# Side-chain choices in a minibinder against a HEPN domain protein

The target is a HEPN domain-containing protein from Alphaproteobacteria.

Target sequence: MLERNIWRHGVFMLHQATECAYHCALLTLTLYSSKSHRIKVLRSQAEGADNRLIAAWPRGSRFSRRCFELLSRAYVEARYSSKYKIADEELAWLVERVKALQAVVEAVCRERLSI

Starting binder sequence: MSRERRREILRRARERARSARPSGSARLGVYWVAALVRFAEETGWEDEEFVRDLRAAGSPEEFARRLARAFPSVFEGRESDAEAIARRFYRRLR

Co-folded model of the target and the binder:
Amino acid sequence: MLERNIWRHGVFMLHQATECAYHCALLTLTLYSSKSHRIKVLRSQAEGADNRLIAAWPRGSRFSRRCFELLSRAYVEARYSSKYKIADEELAWLVERVKALQAVVEAVCRERLSI
Amino acid sequence: MSRERRREILRRARERARSARPSGSARLGVYWVAALVRFAEETGWEDEEFVRDLRAAGSPEEFARRLARAFPSVFEGRESDAEAIARRFYRRLR
Repeated sequence: MLERNIWRHGVFMLHQATECAYHCALLTLTLYSSKSHRIKVLRSQAEGADNRLIAAWPRGSRFSRRCFELLSRAYVEARYSSKYKIADEELAWLVERVKALQAVVEAVCRERLSI
Repeated sequence: MSRERRREILRRARERARSARPSGSARLGVYWVAALVRFAEETGWEDEEFVRDLRAAGSPEEFARRLARAFPSVFEGRESDAEAIARRFYRRLR
């Protein structure tokens, strides 16, 4: 088995999880479900709807900004570009950030839906 | 919002709820389904069979069973979450 393919599947799945979380938040908060796959767009829309979502993506370091950029590119590039590379520590950071995003989205949705 | 736009939003949300994985996203799947039920309640949507089934439930207990049947991968091991949605939305959907 190719270890690079495992990493590529992992980051693609993290992109899908991020997309799903943002669409859930947007449907809950705005009654709208976009067709967009672009997590930069979804993030901007969701953070505008509830600013608690801002905390999911720390912006204070080049590393954190680079990791989000790598995630954003994963939808297209992780499966099709031999130049797409992600290091162990970048992937591990993204796993934790996607978990944090899911937790914040869950809290926001729980509050809005009263369940 | 037009009837066709509501149908498309509901259809997309249903598909996303059904594709949510039970591992790290199982909790999110519950909120997806709750958001979908709320969307149906807020918009008065009745054209989707699953929504009609929920509206026709005769009790909160039957509502929860119908919801879990429509989204089995979401509510397996989370039956109390289907019951929570039913307690919140049964009367609102009739």

Nothing here is measured in a lab: the structures are computed, and each effect is judged from the predicted interface.

## Helix 2 and its neighbours

True or false: relative to the starting sequence, our first working design, L28W/R88L is predicted to favor binding.

False; it is predicted to disfavor binding greatly. Binder L28, on helix 2, rests against target C20, A21 and C24, while R88, on helix 5, hydrogen-bonds to the backbone of target L113. The mutant cannot be placed reliably on the target. Tryptophan may be too bulky here, but the two effects are not separated.

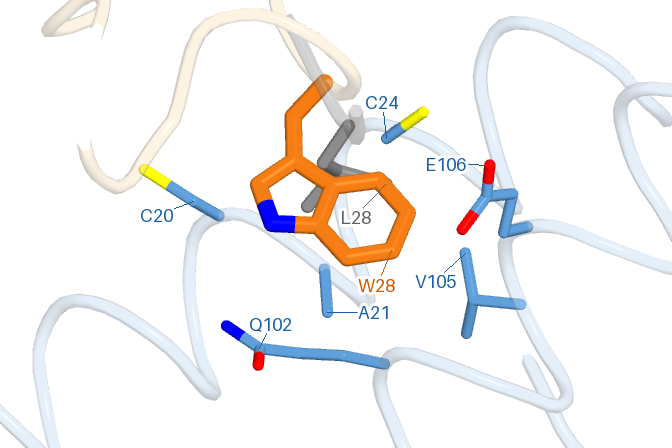
L28W, with the old side chain gray, the new one orange, and target residues including C20, A21 and C24 blue. Here and below, any dashes link polar atoms that lie close in one sampled model; the description keeps to bonds found in a majority of the models.

Should I expect A35G/R55S to boost binding?

No, expect a decline. Binder A35, on helix 2, sits against target L27 and T28, which glycine only grazes. Position 55, on helix 3, has no stable target contact in either form. Losing a methyl group and loosening helix 2 is a plausible cause, though R55S may contribute.

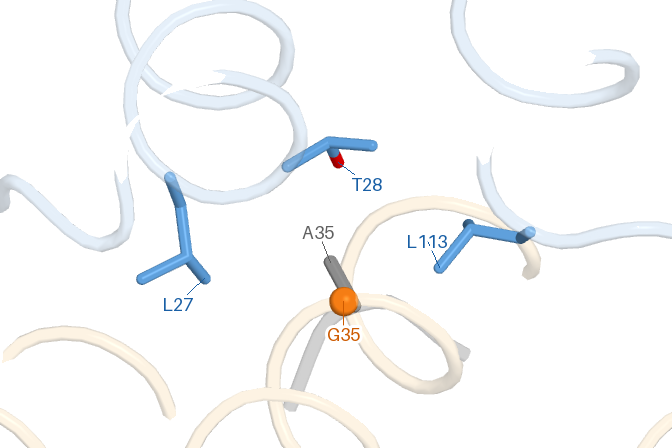
A35G beside target L27, T28 and L113.

Is predicted binding better after F89Y, or not?

No, it is worse. Either ring, on helix 5, only brushes target L113. Elsewhere, binder W32 and R88 lose their hydrogen bonds to the backbone of target C20 and L113, respectively. The added hydroxyl may change how the binder sits.

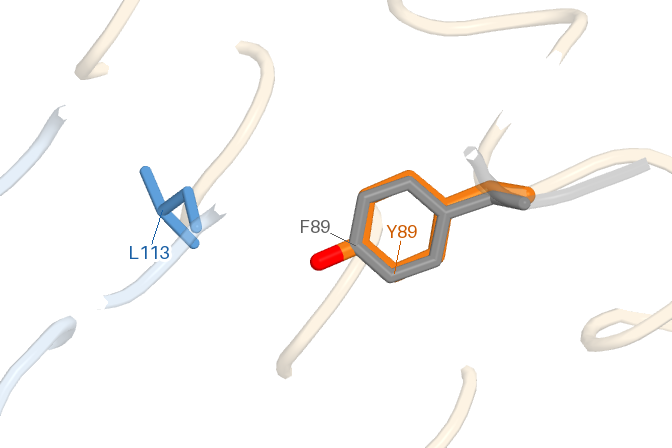
F89Y beside target L113.

True or false: L28K/Y31W is predicted to improve on the working design's binding.

False; the prediction is far worse, with no dependable bound arrangement. Binder Y31, on helix 2, lies against target E106, C109, R110 and I115 and hydrogen-bonds to R110. The mutant enlarges this ring and puts a charge at binder position 28, in a largely nonpolar patch. Either could be disruptive.

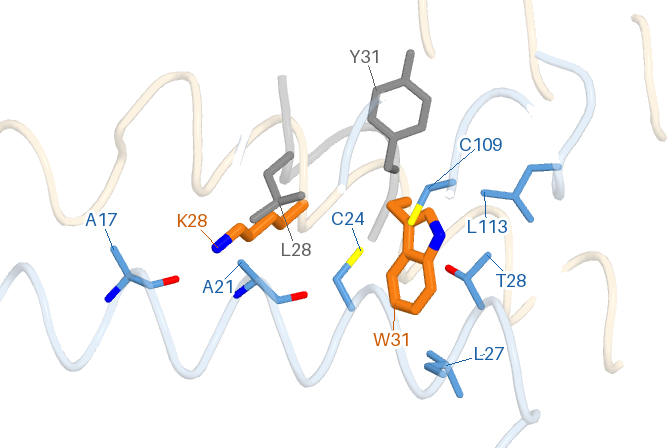
L28K/Y31W laid onto the earlier design's pose, with target residues including A21, C24 and C109.

Should I expect R16M/L28V to strengthen binding?

No, expect a steep decline. Binder R16, on helix 1, hydrogen-bonds to target S33 and the backbone of S34. Methionine touches target H23 and L27 but cannot donate those bonds. The shorter binder V28 keeps target C24 and gains Q102, yet loses C20 and A21. Both sets of losses may matter.

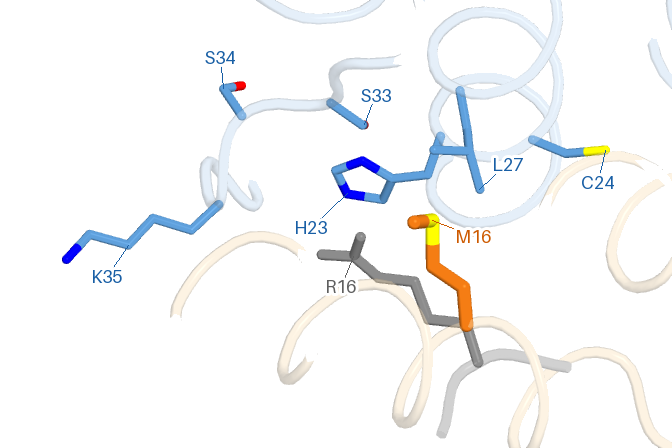
R16M with target residues including H23, L27, S33 and S34.

Is modelled binding better after Y31W alone, or not?

It is much worse. Tryptophan keeps tyrosine's neighbours and adds target L113, but loses the hydrogen bond to target R110. Binder R16 also loses its bonds to target S33 and S34. The larger ring may shift the binder enough to disturb helix 1, so an extra contact need not be a gain.

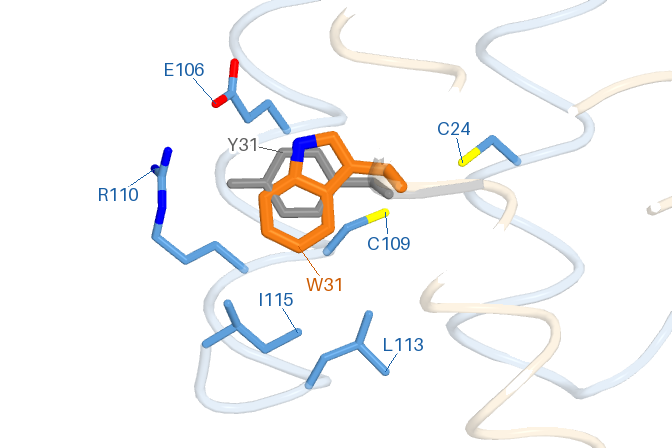
Y31W with target residues including E106, C109, R110 and L113.

## Helix 1 and the target's loops

True or false: M1F/A13W would favor binding in the prediction.

False; it would disfavor predicted binding. Binder position 1 stays peripheral. On helix 1, A13 hardly reaches target L27, whereas tryptophan presses against target H23, C24, L27 and S33. Binder R16 trades its bonds to target S33 and S34 for a salt bridge with E19, suggesting that the new ring displaces it.

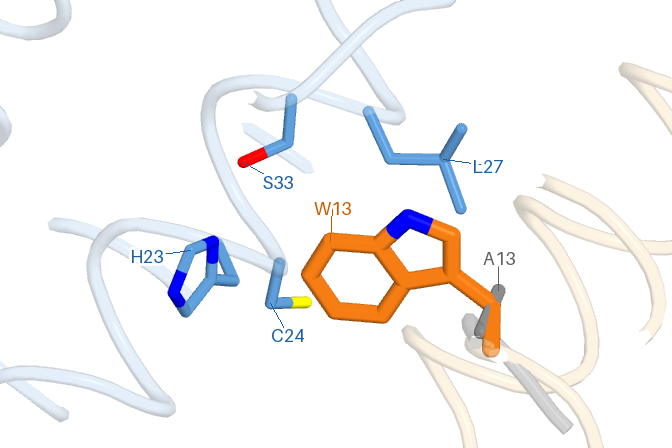
A13W beside target H23, C24, L27 and S33.

Should I expect a boost in binding from A13L/R16I?

No, expect a large drop. This mutant enlarges binder position 13 and removes the arginine that bonds to target S33 and S34. Isoleucine has no polar group to replace those bonds, a possible cause, but the mutant's placement is too uncertain to read new contacts.

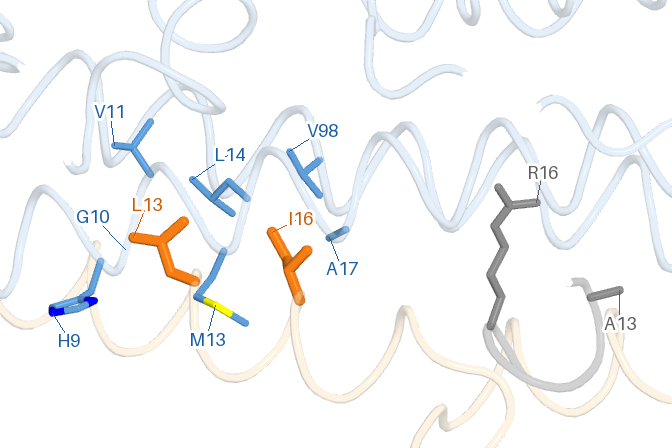
A13L/R16I laid onto the earlier design's pose, with target residues including M13, L14 and A17.

Is computed binding better after E8D/R88Y, or not?

No, it is far worse. Binder position 8, on helix 1, only skims target K35 either way. Binder Y88 still touches target S114 but loses arginine's contact with I115 and its bond to the L113 backbone, while binder R16 loses its loop bonds. A rigid ring may be a poor substitute for a long, flexible donor, although E8D is not ruled out.

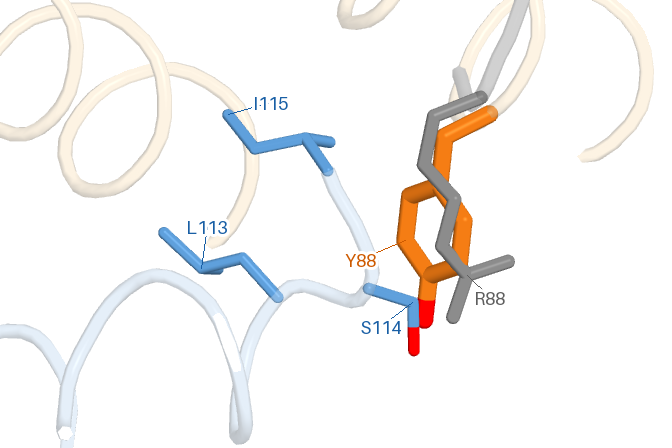
R88Y beside target L113, S114 and I115.

True or false: relative to the working design, R5E/P22R is expected to favor binding.

True, and this mutant becomes the working design. Both positions are on helix 1. Binder E5 gives up arginine's hydrogen bond to target Y32, and binder I9 now lies against that ring. Binder R22 just reaches target M13, where proline has no lasting contact. Nonpolar packing on Y32 or removing proline from a helix may help, but the contacts do not settle it.

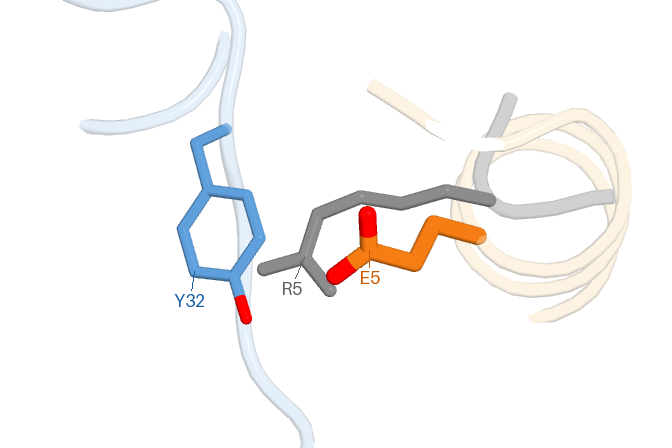
R5E beside target Y32.

## The central face and the target's tail

Should I expect L36N/A84S to boost binding?

No, a decline is predicted. Binder position 36, on helix 2, grazes target L27 before and after, as position 84, on helix 5, does target I115. The contacts offer no explanation; polar side chains may simply suit the binder's own packing less well.

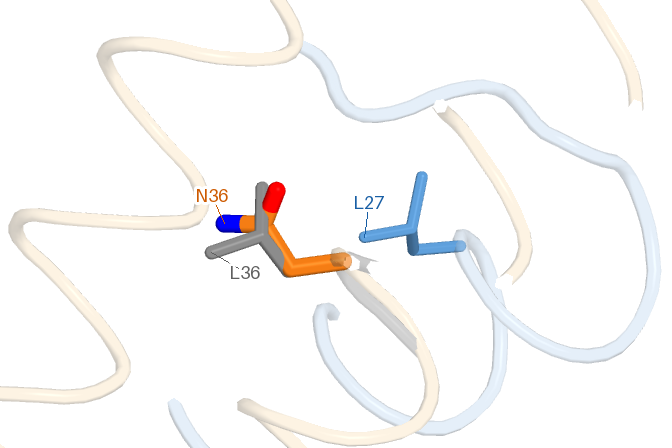
L36N beside target L27.

Is predicted binding better after W32L, or not?

Better, yes, and W32L joins the working design. Binder W32, on helix 2, touches target C20, H23, C24 and L27 and bonds to the C20 backbone; leucine keeps only C24. However, binder S23 now meets target Q16, binder S25 meets target C20, and the backbone of binder G24 bonds to target Q102. Binder S25 loses a bond to target E106, and binder L28 leaves target C24. The smaller side chain seems to let the turn between helices 1 and 2 settle against the target.

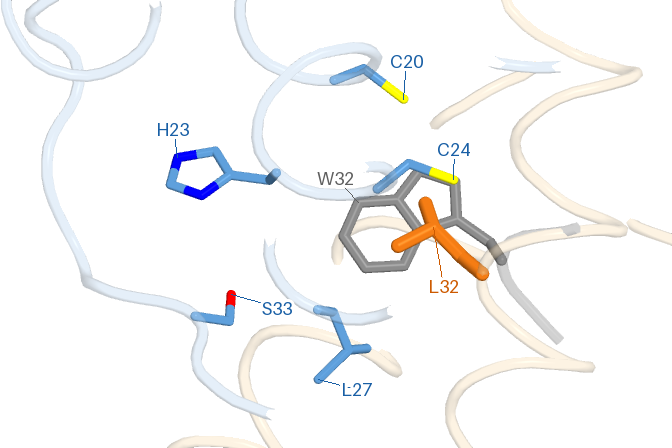
W32L with target residues including C20, H23, C24 and L27.

True or false: S23A is predicted to favor binding.

False; predicted binding is essentially unaffected, and serine stays. At the end of helix 1, binder S23 rests on target Q16, while alanine lightly brushes target M13, Q16 and A17. The hydroxyl appears dispensable.

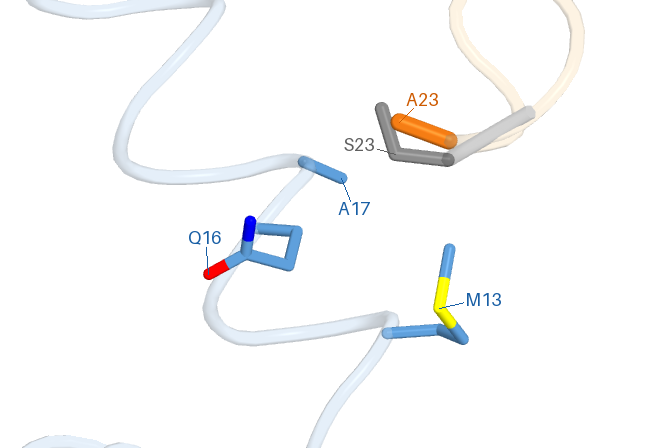
S23A beside target M13, Q16 and A17.

Should I expect R88L on its own to improve binding?

No, expect a sharp decline. Binder R88 bonds to the backbone of target L113 and lies along S114 and I115; leucine scarcely reaches them. Binder Y31 also loses its bond to target R110. Arginine's length and hydrogen-bond donors probably secure the target's tail, which fits both earlier mutants that replace it.

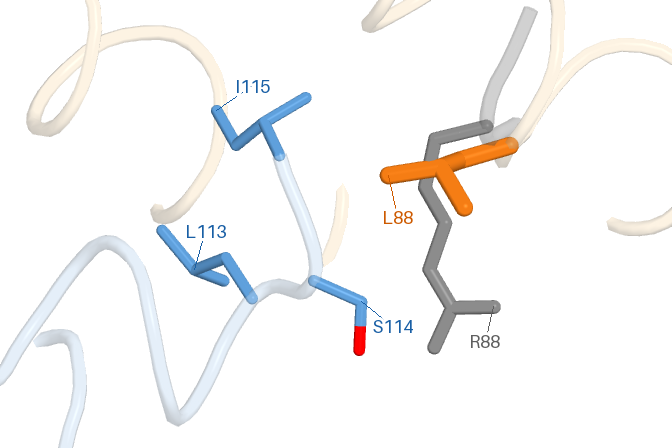
R88L beside target L113, S114 and I115.

Is modelled binding better after L36A/W45D, or not?

Yes, it is better, and both substitutions are carried forward. Binder A36, like leucine, only skims target L27, and loop position 45 has no consistent target contact either way. The contacts do not explain the gain, and neither substitution can take sole credit.

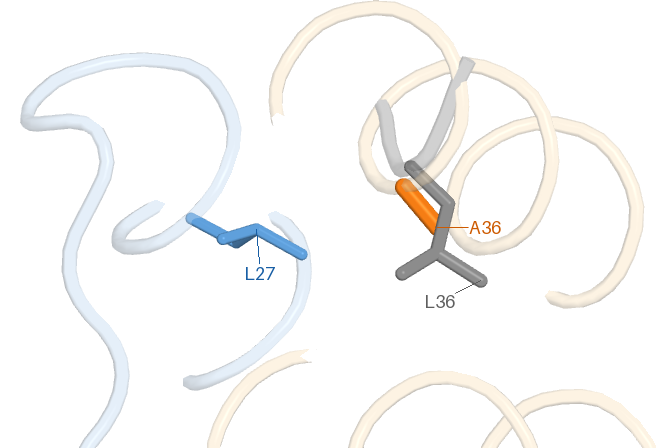
L36A beside target L27.

## The edges of helices 1 and 2

True or false: relative to the working design, I9G/A20I would favor predicted binding.

False; predicted binding falls a long way. On helix 1, binder G9 loses isoleucine's contact with target Y32, while binder I20 touches target C20 as faintly as alanine does. Binder R16 loses its bonds to target S33 and S34. Glycine may weaken both the packing and the helix, though A20I could share the blame.

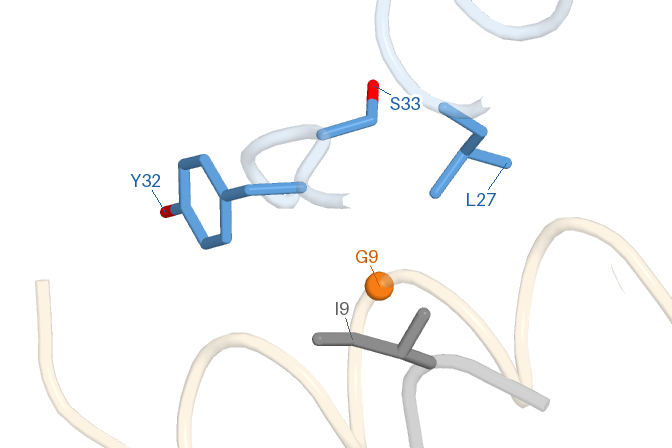
I9G beside target L27, Y32 and S33.

Should I expect S25A/E42I to boost binding?

No, expect about the same, and neither is kept. At the start of helix 2, binder A25 retains target C20 but lacks serine's bond to Q102. At the far end, binder I42 touches target L31 just as glutamate does. Neither polar group seems essential, although opposing effects could cancel.

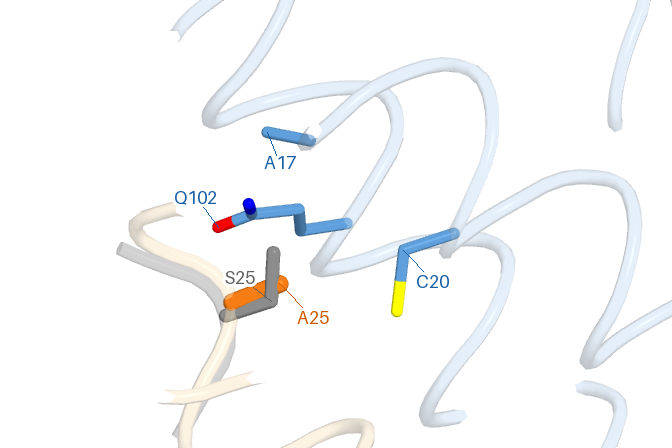
S25A beside target A17, C20 and Q102.

Is computed binding better after F39Y, or not?

Not better; it is about unchanged, so phenylalanine stays. Both rings, on helix 2, cover target L27 and L31. The ring probably supplies what these leucines need, with the hydroxyl merely tolerated.

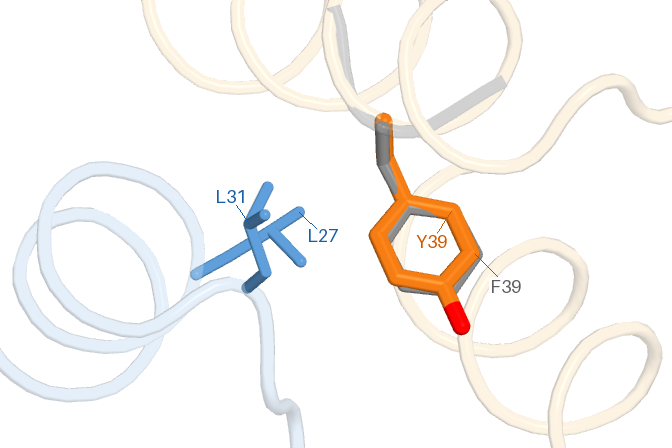
F39Y beside target L27 and L31.

True or false: R12Y/R16K is expected to favor binding.

False; it is expected to disfavor binding. On helix 1, binder R12 bonds to the backbone of target S33 and S34, and binder R16 to target H23, S33 and the S34 backbone. In the mutant, binder Y12 bonds to target H23, while binder K16 and E8 form salt bridges with target E19 and K35, respectively. These apparently fail to replace the loop bonds made by arginine's multiple donors.

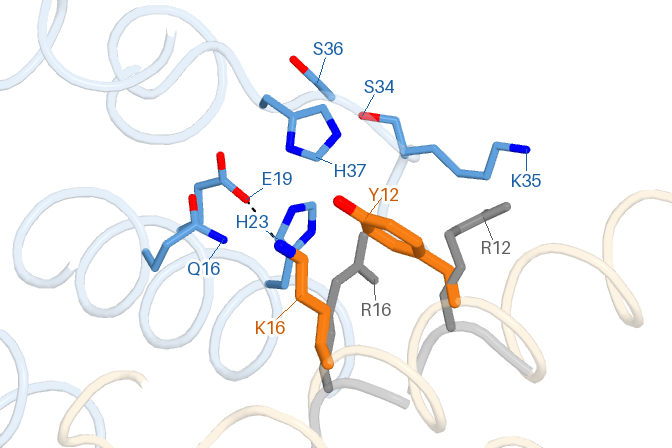
R12Y/R16K with target residues including E19, H23, S34 and K35.

## The whole interface

The best design of the series carries R5E/P22R/W32L/L36A/W45D and is predicted to bind far better than the start.

Final binder sequence: MSREERREILRRARERARSARRSGSARLGVYLVAAAVRFAEETGDEDEEFVRDLRAAGSPEEFARRLARAFPSVFEGRESDAEAIARRFYRRLR

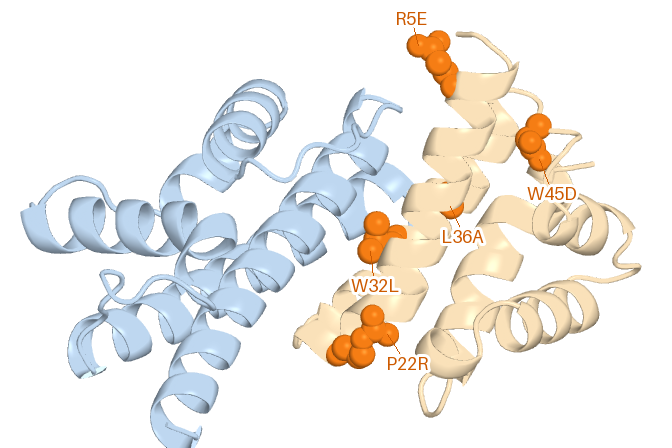
The final complex, with the target pale blue, the binder pale orange and the side chains that differ from the start as orange spheres.

The predictions favor a largely nonpolar helix 2, flanked by arginines that hydrogen-bond to the target's backbone. On that helix, binder L28 meets target A21 and V105, binder Y31 lies against target C109 and its neighbours, and binder A35 and F39 cover target L27. Single substitutions favor tyrosine over tryptophan at binder position 31 and leucine over tryptophan at 32, while 39 accepts phenylalanine or tyrosine.

On the flanks, the predictions favor binder R88 at the target's tail. They also favor binder R12 and R16 at target S33 and S34, with binder I9 against target Y32, though that evidence, like that for binder L28 and A35, comes from paired substitutions. They argue against tryptophan on the central face, tyrosine at binder position 89 and, less certainly, glycine at helical contact positions. They consistently disfavor mutants that cost binder R16 its hydrogen bonds to the target's loop, even when new contacts appear elsewhere.